User: Which surface of the target does this nanobody cover? The target is the DNA sulfur modification protein DndE from Halomonas.

Target: MLTDRKFSLTKKTEDRLKRAKQASGQSINQLANENFFLSLEKNFKVRLENLERPTMGTIKLDKSTWLGECQVVVEVALKNLYPSASPDEAAILWALHVESGI

Starting nanobody: QVKLEESGGGLVQAGGSLRLSCAASGSISRIYEMGWFRQAPGKEREFVADISIGSGFPYYADSVKGRFTIYRDNYKNTVYLQMNSLKPEDTAVYYCNAKAYDSSYAYWGQGTQVTVSS

A model of the two together, with the target as the first chain:
């Protein structure tokens, strides 16, 4: 479901999570995972027809590095929420989910 | 559903300061982010600053970093934009914006005019 290419958070999320990392000592990918799951708890959802591409951040990692042990659960969640999303759209949607959790 | 009410705009000389306020009312429990955009005549609307309701982390456009400060009042669900060292190029209508978890909506205020004279 998610792209096999490297992908990033939104620029805004990246900047915010760098500050959170300084305060908590957690890695950016740990913080990203926590905020992704918070977005699911809050029932966050994007309408694909209204999807605008945000400014993306500069930290690009593959899905195994971003997601670690959460990869299967995250990919299943994105597939259930957005069954028609392309792999590249899914990466943008993931970034927007993380952003909503912060 | 959600209503945003802006205030605090006006006319100020270059180098001066203004504080904008945006009060949210209605079904506000679903709002996760509030902020400001601005639009000068003949230009596209541009992002200024926003703040996460949960974390309180602000985010700024490069053009306003160091001059503008966004913060919120936890008591009244109100977001403020303190604008210092104002320049004529900051002249615009400033719009409050709120994002909700359903993402079907971006809520917008009516706008408040800020005019910075040289």
């Amino acid at each position: 479901m998610l792209t096999d290419r490297k992908f990033s958070l939104t620029k805004k999320t990246e900047d915010r999570l760098k500050r959170a990392k300084q305060a908590s000592g957690q890695s950016i990918n740990q913080l990203a995972n926590e905020n992704f799951f918070l977005s699911l708890e809050k029932n966050f959802k994007v309408r694909l027809e209204n999807l605008e591409r945000p400014t993306m951040g500069t930290i690009k990692l593959d899905k195994s590095t971003w997601l670690g042990e959460c990869q299967v659960v995250v990919e299943v969640a994105l597939k259930n929420l957005y069954p028609s999303a392309s792999p590249d759209e899914a990466a943008i949607l993931w970034a927007l989910h993380v952003e909503s959790g912060i | 559903q959600v209503k945003l009410e802006e205030s605090g705009g006006g006319l100020v000389q270059a180098g001066g300061s203004l504080r904008l306020s945006c009060a949210a009312s209605g079904s506000i429990s679903r709002i996760y982010e509030m902020g400001w955009f601005r639009q000068a005549p003949g230009k596209e609307r541009e992002f200024v600053a926003d703040i996460s309701i949960g974390s309180g982390f602000p985010y700024y456009a490069d053009s306003v970093k160091g001059r503008f400060t966004i913060y919120r009042d936890n008591y009244k669900n109100t977001v403020y934009l303190q604008m210092n060292s104002l320049k004529p190029e900051d002249t615009a209508v400033y719009y409050c914006n709120a994002k909700a978890y359903d993402s079907s909506y971006a809520y917008w205020g009516q706008g408040t005019q800020v005019t910075v004279s040289s």

Expert: It covers a positively charged helical patch around target K12, R16 and R19, the stretch from target K42 to K45, and the chain's end at target S100 and I102. The binder's E33 and D50 form salt bridges with the charged patch, its Y32 and Y101 rest against target F44 and S100, and its CDR2 loop holds target I102. Every structure and outcome here is computed rather than measured. Numbering is sequential along each chain, with no antibody scheme, and residues are the binder's unless marked as the target's.

User: What does R30->D/S55->M/P58->D/Y59->R do?

Expert: It gives a predicted loss against the start. D58 gains a salt bridge with target R19, but D30 drops the hydrogen bond to the backbone of target K42, and F57 loses its backbone bond to target R16. Where Y59 lay against target K12 and D15, R59 brings positive charge near target K12 and R16. Repulsion may contribute, though no substitution is isolated.

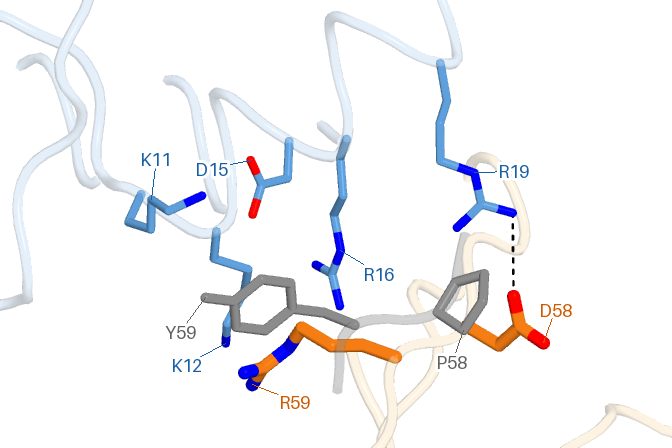
Y59->R and P58->D near target K12, D15, R16 and R19, with old side chains gray, new ones orange and target residues blue. Here and below, any dashes link polar atoms that lie close in one sampled model; the text goes by what most predictions agree on, which may be fewer bonds.

User: And Y101->W, in CDR3?

Expert: This design is predicted to bind worse than the start. Tryptophan still touches target K42 and S100, but lacks tyrosine's packing against target F44 and its backbone hydrogen bond with target K45. The larger ring probably cannot settle in the same place.

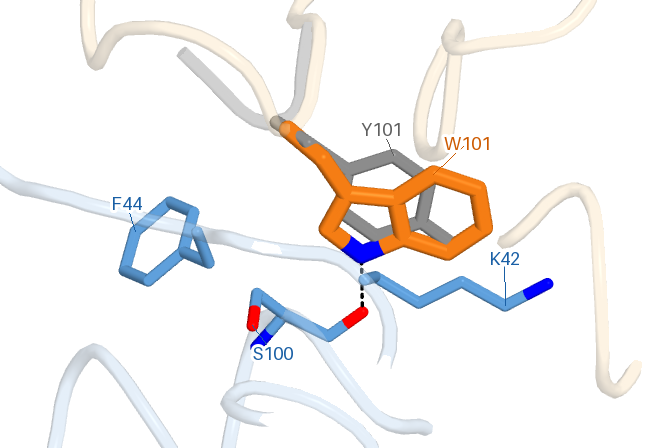
Y101->W beside target K42, F44 and S100.

User: How does I51->V/F57->I/K99->S/S103->N fare?

Expert: The predicted loss is large, with no reliable placement on the target. F57 had lain across target R16, R19 and A20, while I51 and S103 made only glancing contact. Losing that flat ring may outweigh any relief from removing K99's charge near target K12. The start remains the best design so far.

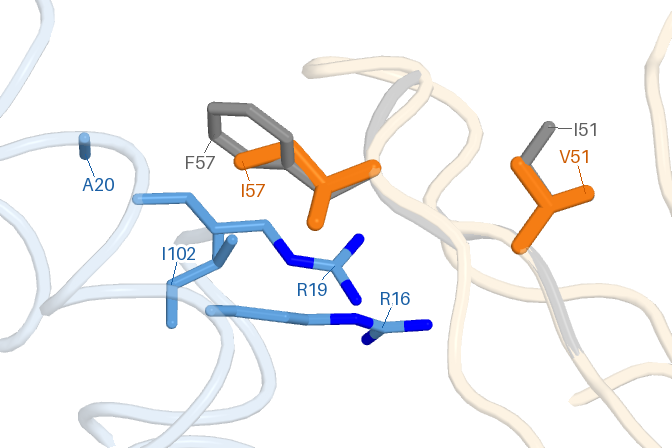
F57->I and I51->V overlaid on the earlier pose, near target R16, R19, A20 and I102.

User: What about G54->R, in CDR2?

Expert: That is a predicted gain, and it becomes the best design so far. Glycine only grazed target I102. Arginine lies against target L38 and hydrogen bonds to target N35 and the backbone of target G101. Its long chain and polar tip apparently use a surface that glycine cannot reach.

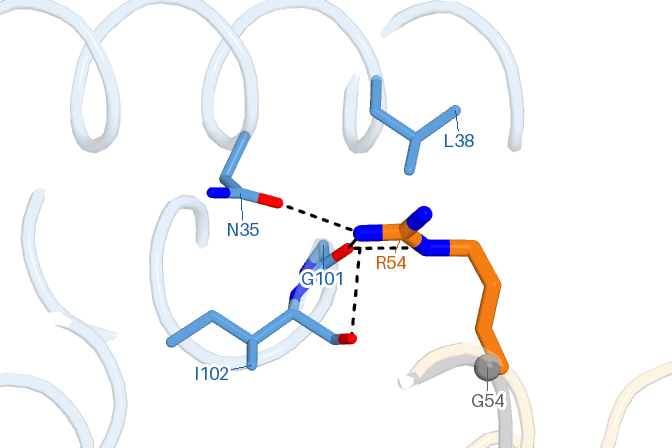
G54->R with target N35, L38, G101 and I102.

User: With R54 in place, what does Y105->D do?

Expert: Predicted binding is about unchanged, so the substitution is not kept. Tyrosine skims target R47, and aspartate skims target R47 and N50. The opposite charges seem too loosely associated here to matter.

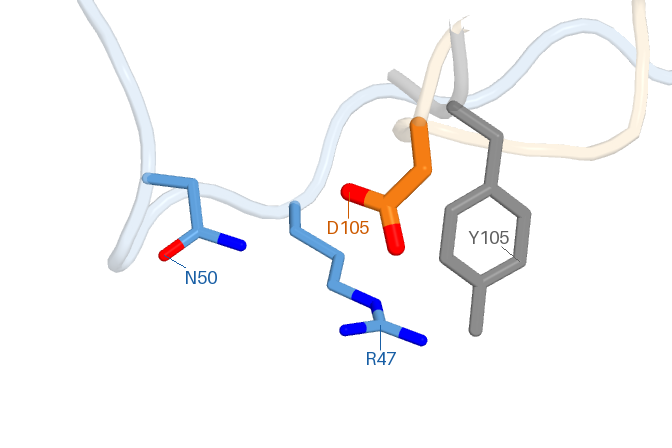
Y105->D near target R47 and N50.

User: And R30->S/S52->T/S55->Y/S104->P?

Expert: It is predicted to bind worse than the best design so far. T52 adds packing against target R16 and I102, and P104 against target F44. However, three hydrogen bonds to the target's backbone disappear: from position 30 to target K42, from the serine at 55 to target I102, and from R54 to target G101. The added packing may not repay them.

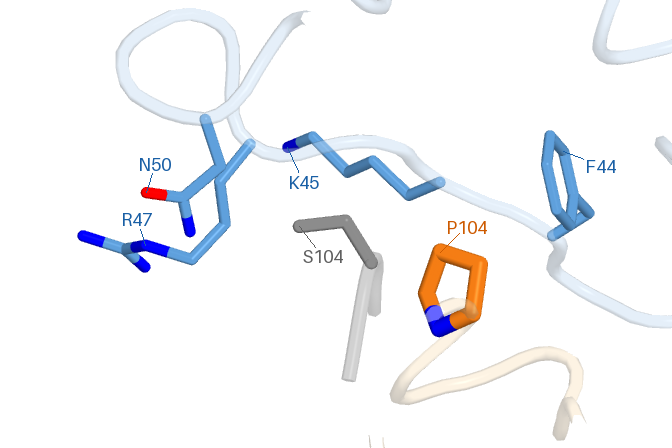
S104->P near target F44, K45, R47 and N50.

User: What happens with S103->N alone?

Expert: The prediction is essentially level, and serine stays. It only brushed target K45 and R47, and asparagine finds no lasting partner, although R54 picks up contact with target I102. Position 103 appears to contribute little.

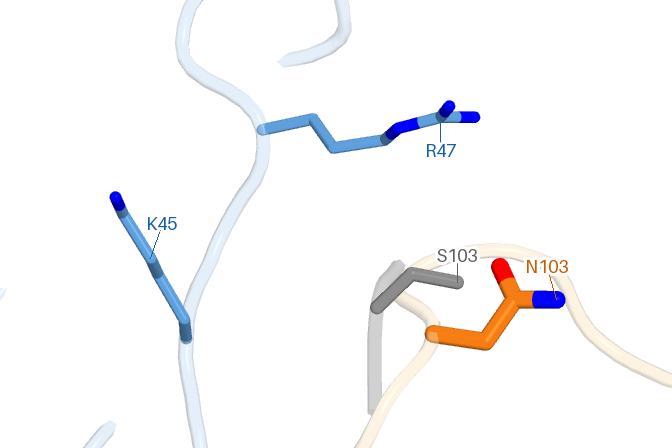
S103->N near target K45 and R47.

User: How about Y32->H/S52->F/S55->Y?

Expert: A large predicted loss follows, and the complex has no dependable arrangement. Y32 had rested on target F44 and S100, and both serines had hydrogen bonded to the backbone of target I102. Two bulky rings there could crowd the target's chain end, though the histidine may also cost something.

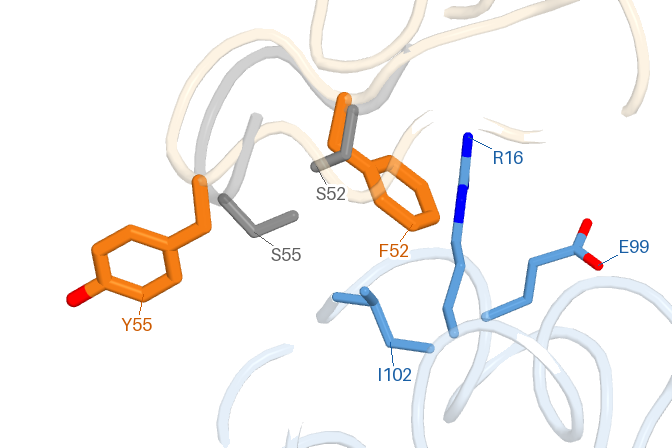
S55->Y and S52->F overlaid on the earlier pose, near target R16, E99 and I102.

User: What comes of S52->I/Y101->N/D102->E/S104->Y?

Expert: This design is predicted to bind far worse, and its position is uncertain. D102 and S104 were peripheral, so the likelier causes are losing S52's hydroxyl beside target I102 and Y101's ring against target K42, F44 and S100. Their effects cannot be separated.

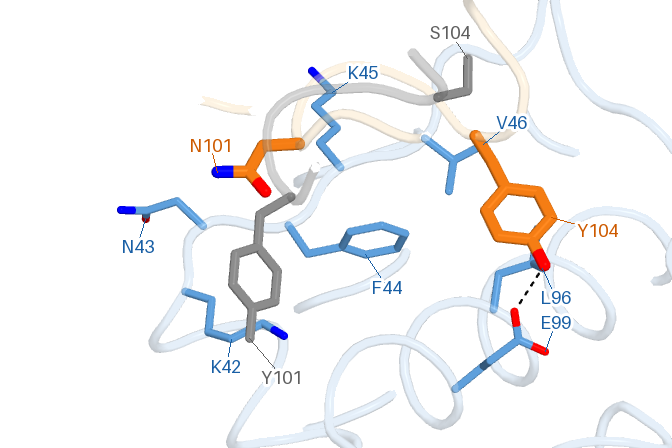
S104->Y and Y101->N with target K42, F44, K45 and V46.

User: And S55->L/F57->Y/Y105->D?

Expert: Together they bring a predicted gain, and all three join R54 in the best design so far. L55 gives up serine's side-chain hydrogen bond but keeps the backbone bond and packing with target I102. Y57 retains the old ring's contacts and also reaches target I102. S52 now nestles against that residue too, and S104 against target R47, while D105 merely grazes target N50. Since Y105->D alone was neutral, closer enclosure of the target's hydrophobic terminal isoleucine is a plausible explanation.

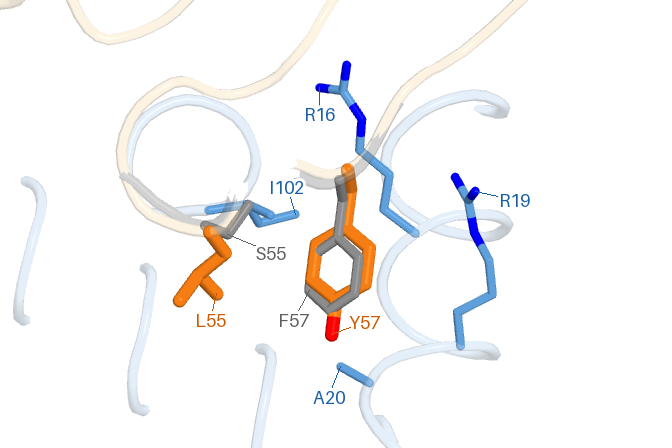
F57->Y and S55->L with target R16, R19, A20 and I102.

User: From there, what does I51->V/P58->L/Y101->I/D105->S do?

Expert: It produces a large predicted loss, with no trustworthy docking. I51 and D105 hardly met the target, whereas P58's backbone bonded to target R19 and Y101 lay against target K42, F44 and S100. Branched isoleucine may be a poor replacement for that ring, and removing proline may loosen CDR2.

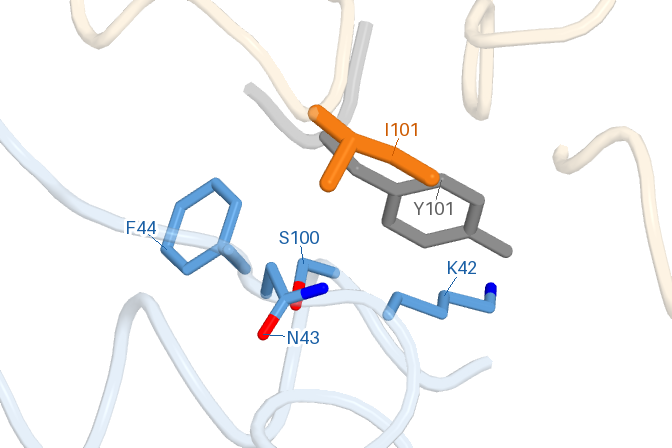
Y101->I near target K42, N43, F44 and S100.

User: What about L55->F?

Expert: Phenylalanine is predicted to bind worse, so leucine stays. The ring still touches target I102, but the backbone bond to it is gone. R54 loses its bond to target N35, P58 trades its bond to target R19 for packing, and S52 trades packing for a bond to target I102. The extra bulk seems to shift the whole loop.

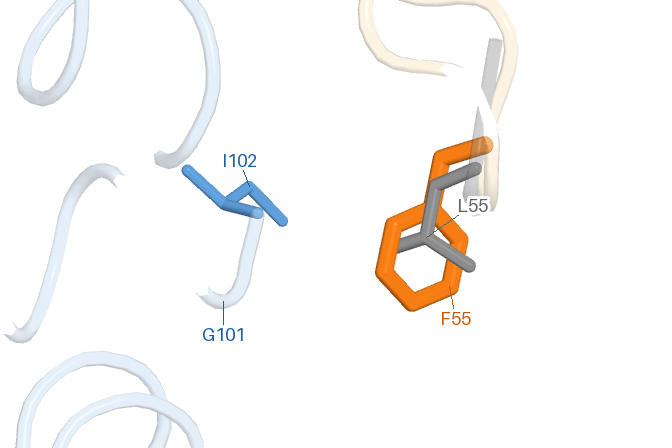
L55->F beside target G101 and I102.

User: How does Y32->R/D50->Q/Y57->L/D102->G turn out?

Expert: The result is a large predicted loss, without a credible bound structure. It removes D50's salt bridges with target K12 and R16, along with two rings that packed against the target. It also adds positive charge facing an already basic surface. Any of these could matter, while D102 had only faint contact with target N43.

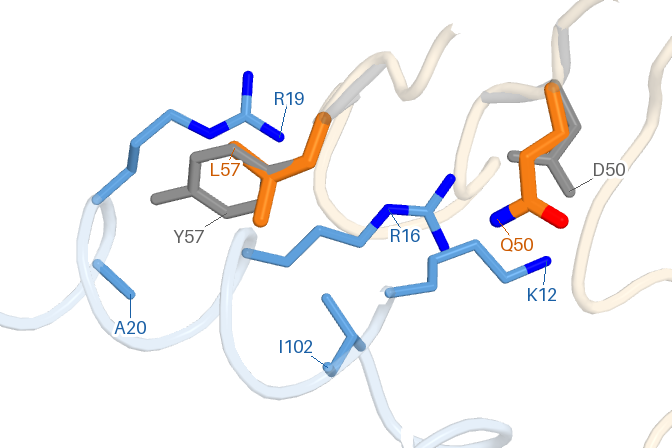
Y57->L and D50->Q overlaid on the earlier pose, near target K12, R16, R19 and I102.

User: And I28->V/L55->Y/S104->P/A106->P?

Expert: That is a predicted loss. Positions 28 and 106 have no lasting target contact, and P104 keeps target R47 but leaves target V46. Y55 loses the backbone bond with target I102, and R54 lets go of target N35 and L38. S52 and Y101 gain bonds to the target's backbone, but the resemblance to L55->F suggests the ring at 55 is responsible.

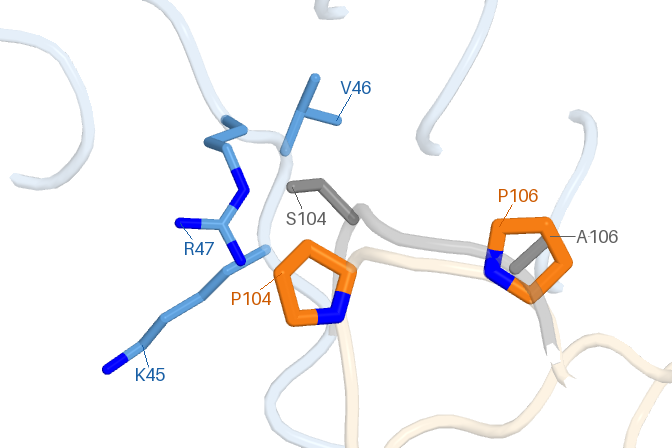
S104->P and A106->P near target K45, V46 and R47.

User: What does E33->F/S52->T/Y57->H give?

Expert: It is predicted to bind far worse, and no placement is convincing. Phenylalanine cannot replace E33's salt bridges with target K12 and R16, even though it removes a like charge near target E99. The other two substitutions alter residues that enclosed target I102, so the cause may be shared.

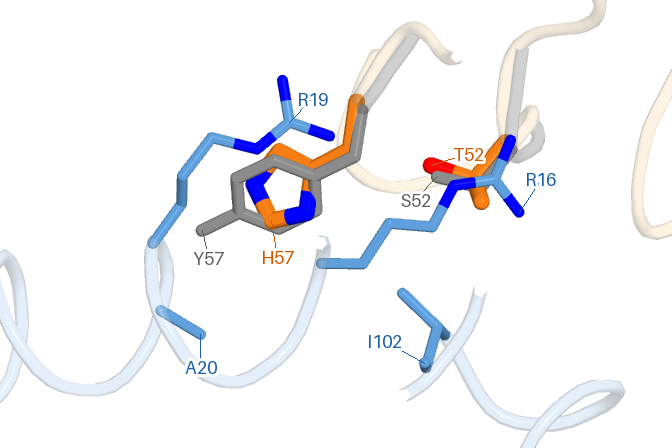
Y57->H and S52->T overlaid on the earlier pose, near target R16, R19, A20 and I102.

User: And S52->E by itself?

Expert: This single substitution causes a large predicted loss, leaving no reliable contacts to inspect. Serine sat against target I102. Glutamate might seem suited to nearby target R16, but it is probably too long for the space, and target E99 may repel it.

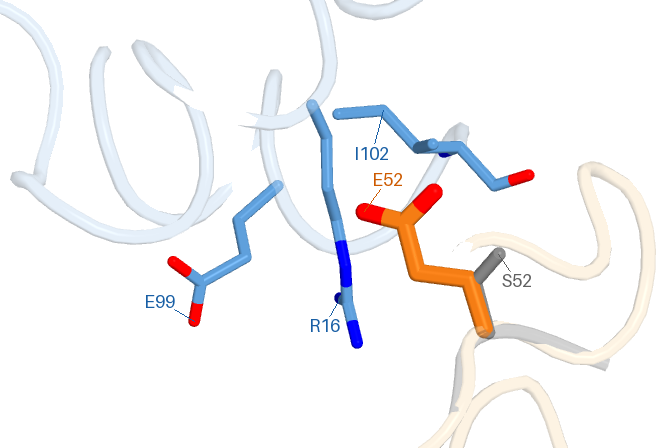
S52->E overlaid on the earlier pose, near target R16, E99 and I102.

User: What about I28->V/A100->T/S103->N/S104->P?

Expert: This design is predicted to bind better and becomes the best design so far. P104 rests on target F44, where serine had touched target V46 and R47, and D105 now hydrogen bonds with and lies against target N50. V28 and T100 have no lasting contact, and N103 only skims target R47. Proline may set CDR3 in a useful shape, but it also appears in two losing designs and is never tested alone.

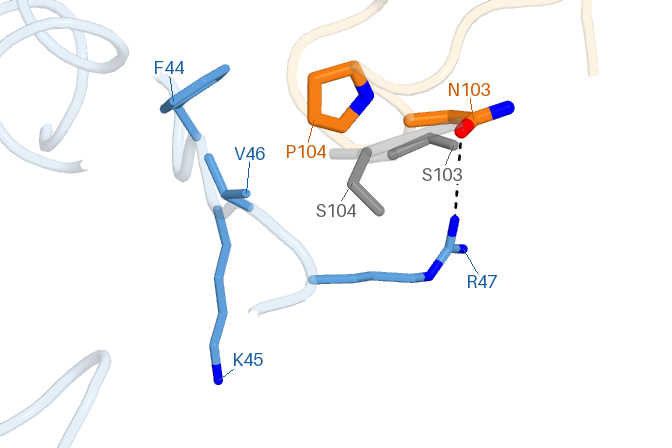
S104->P and S103->N with target F44, K45, V46 and R47.

User: On that background, what does Y101->E do?

Expert: It brings a large predicted loss, and the binder no longer has a well-defined position. Tyrosine spanned target K42, F44 and S100 and shared a backbone bond with target K45. Despite the nearby lysines, a negative charge apparently cannot replace the ring's packing.

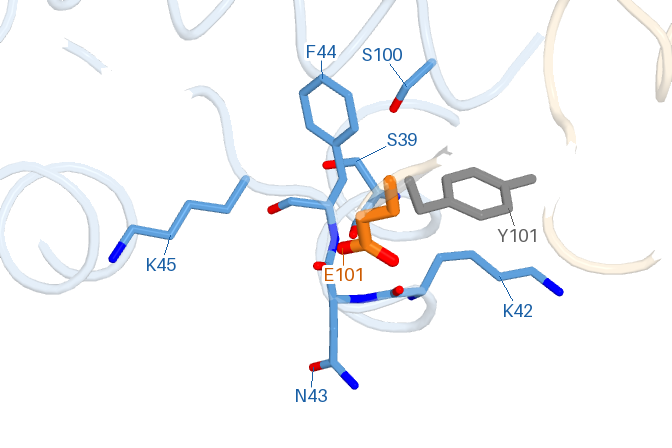
Y101->E overlaid on the earlier pose, near target K42, F44, K45 and S100.

User: Which design is best overall, and what does this target want from a binder?

Expert: The best carries I28->V/G54->R/S55->L/F57->Y/A100->T/S103->N/S104->P/Y105->D. It is predicted to bind far better than the start, with a confidently modelled interface.

Its sequence is: QVKLEESGGGLVQAGGSLRLSCAASGSVSRIYEMGWFRQAPGKEREFVADISIRLGYPYYADSVKGRFTIYRDNYKNTVYLQMNSLKPEDTAVYYCNAKTYDNPDAYWGQGTQVTVSS

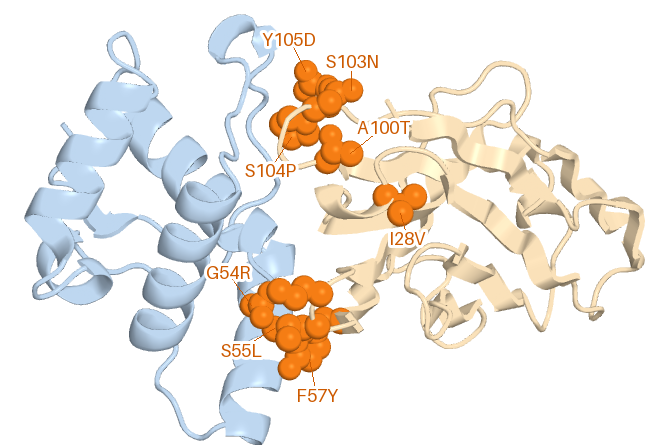
The whole final complex, with the target pale blue, the binder pale orange and side chains that differ from the start as orange spheres.

The predictions favor acidic E33 and D50 facing target K12 and R16, with aromatic rings at 57 and 59 lying along the same helix. Around target I102, they favor a small serine at 52 and leucine at 55, with arginine at 54 reaching target N35, L38 and G101. Target F44 and S100 suit tyrosines at 32 and 101, while R30 bonds to the backbone of target K42. At the edge, P104 meets target F44, and D105 forms a salt bridge with target R47 and a hydrogen bond with target N50.

Single substitutions most directly support S52, R54, Y101 and leucine over phenylalanine at 55; the rest is inferred from contacts and combined changes. The predictions argue against enlarging position 52, placing a ring at 55, replacing Y101, or meeting the basic helix with fewer acids or more positive charge.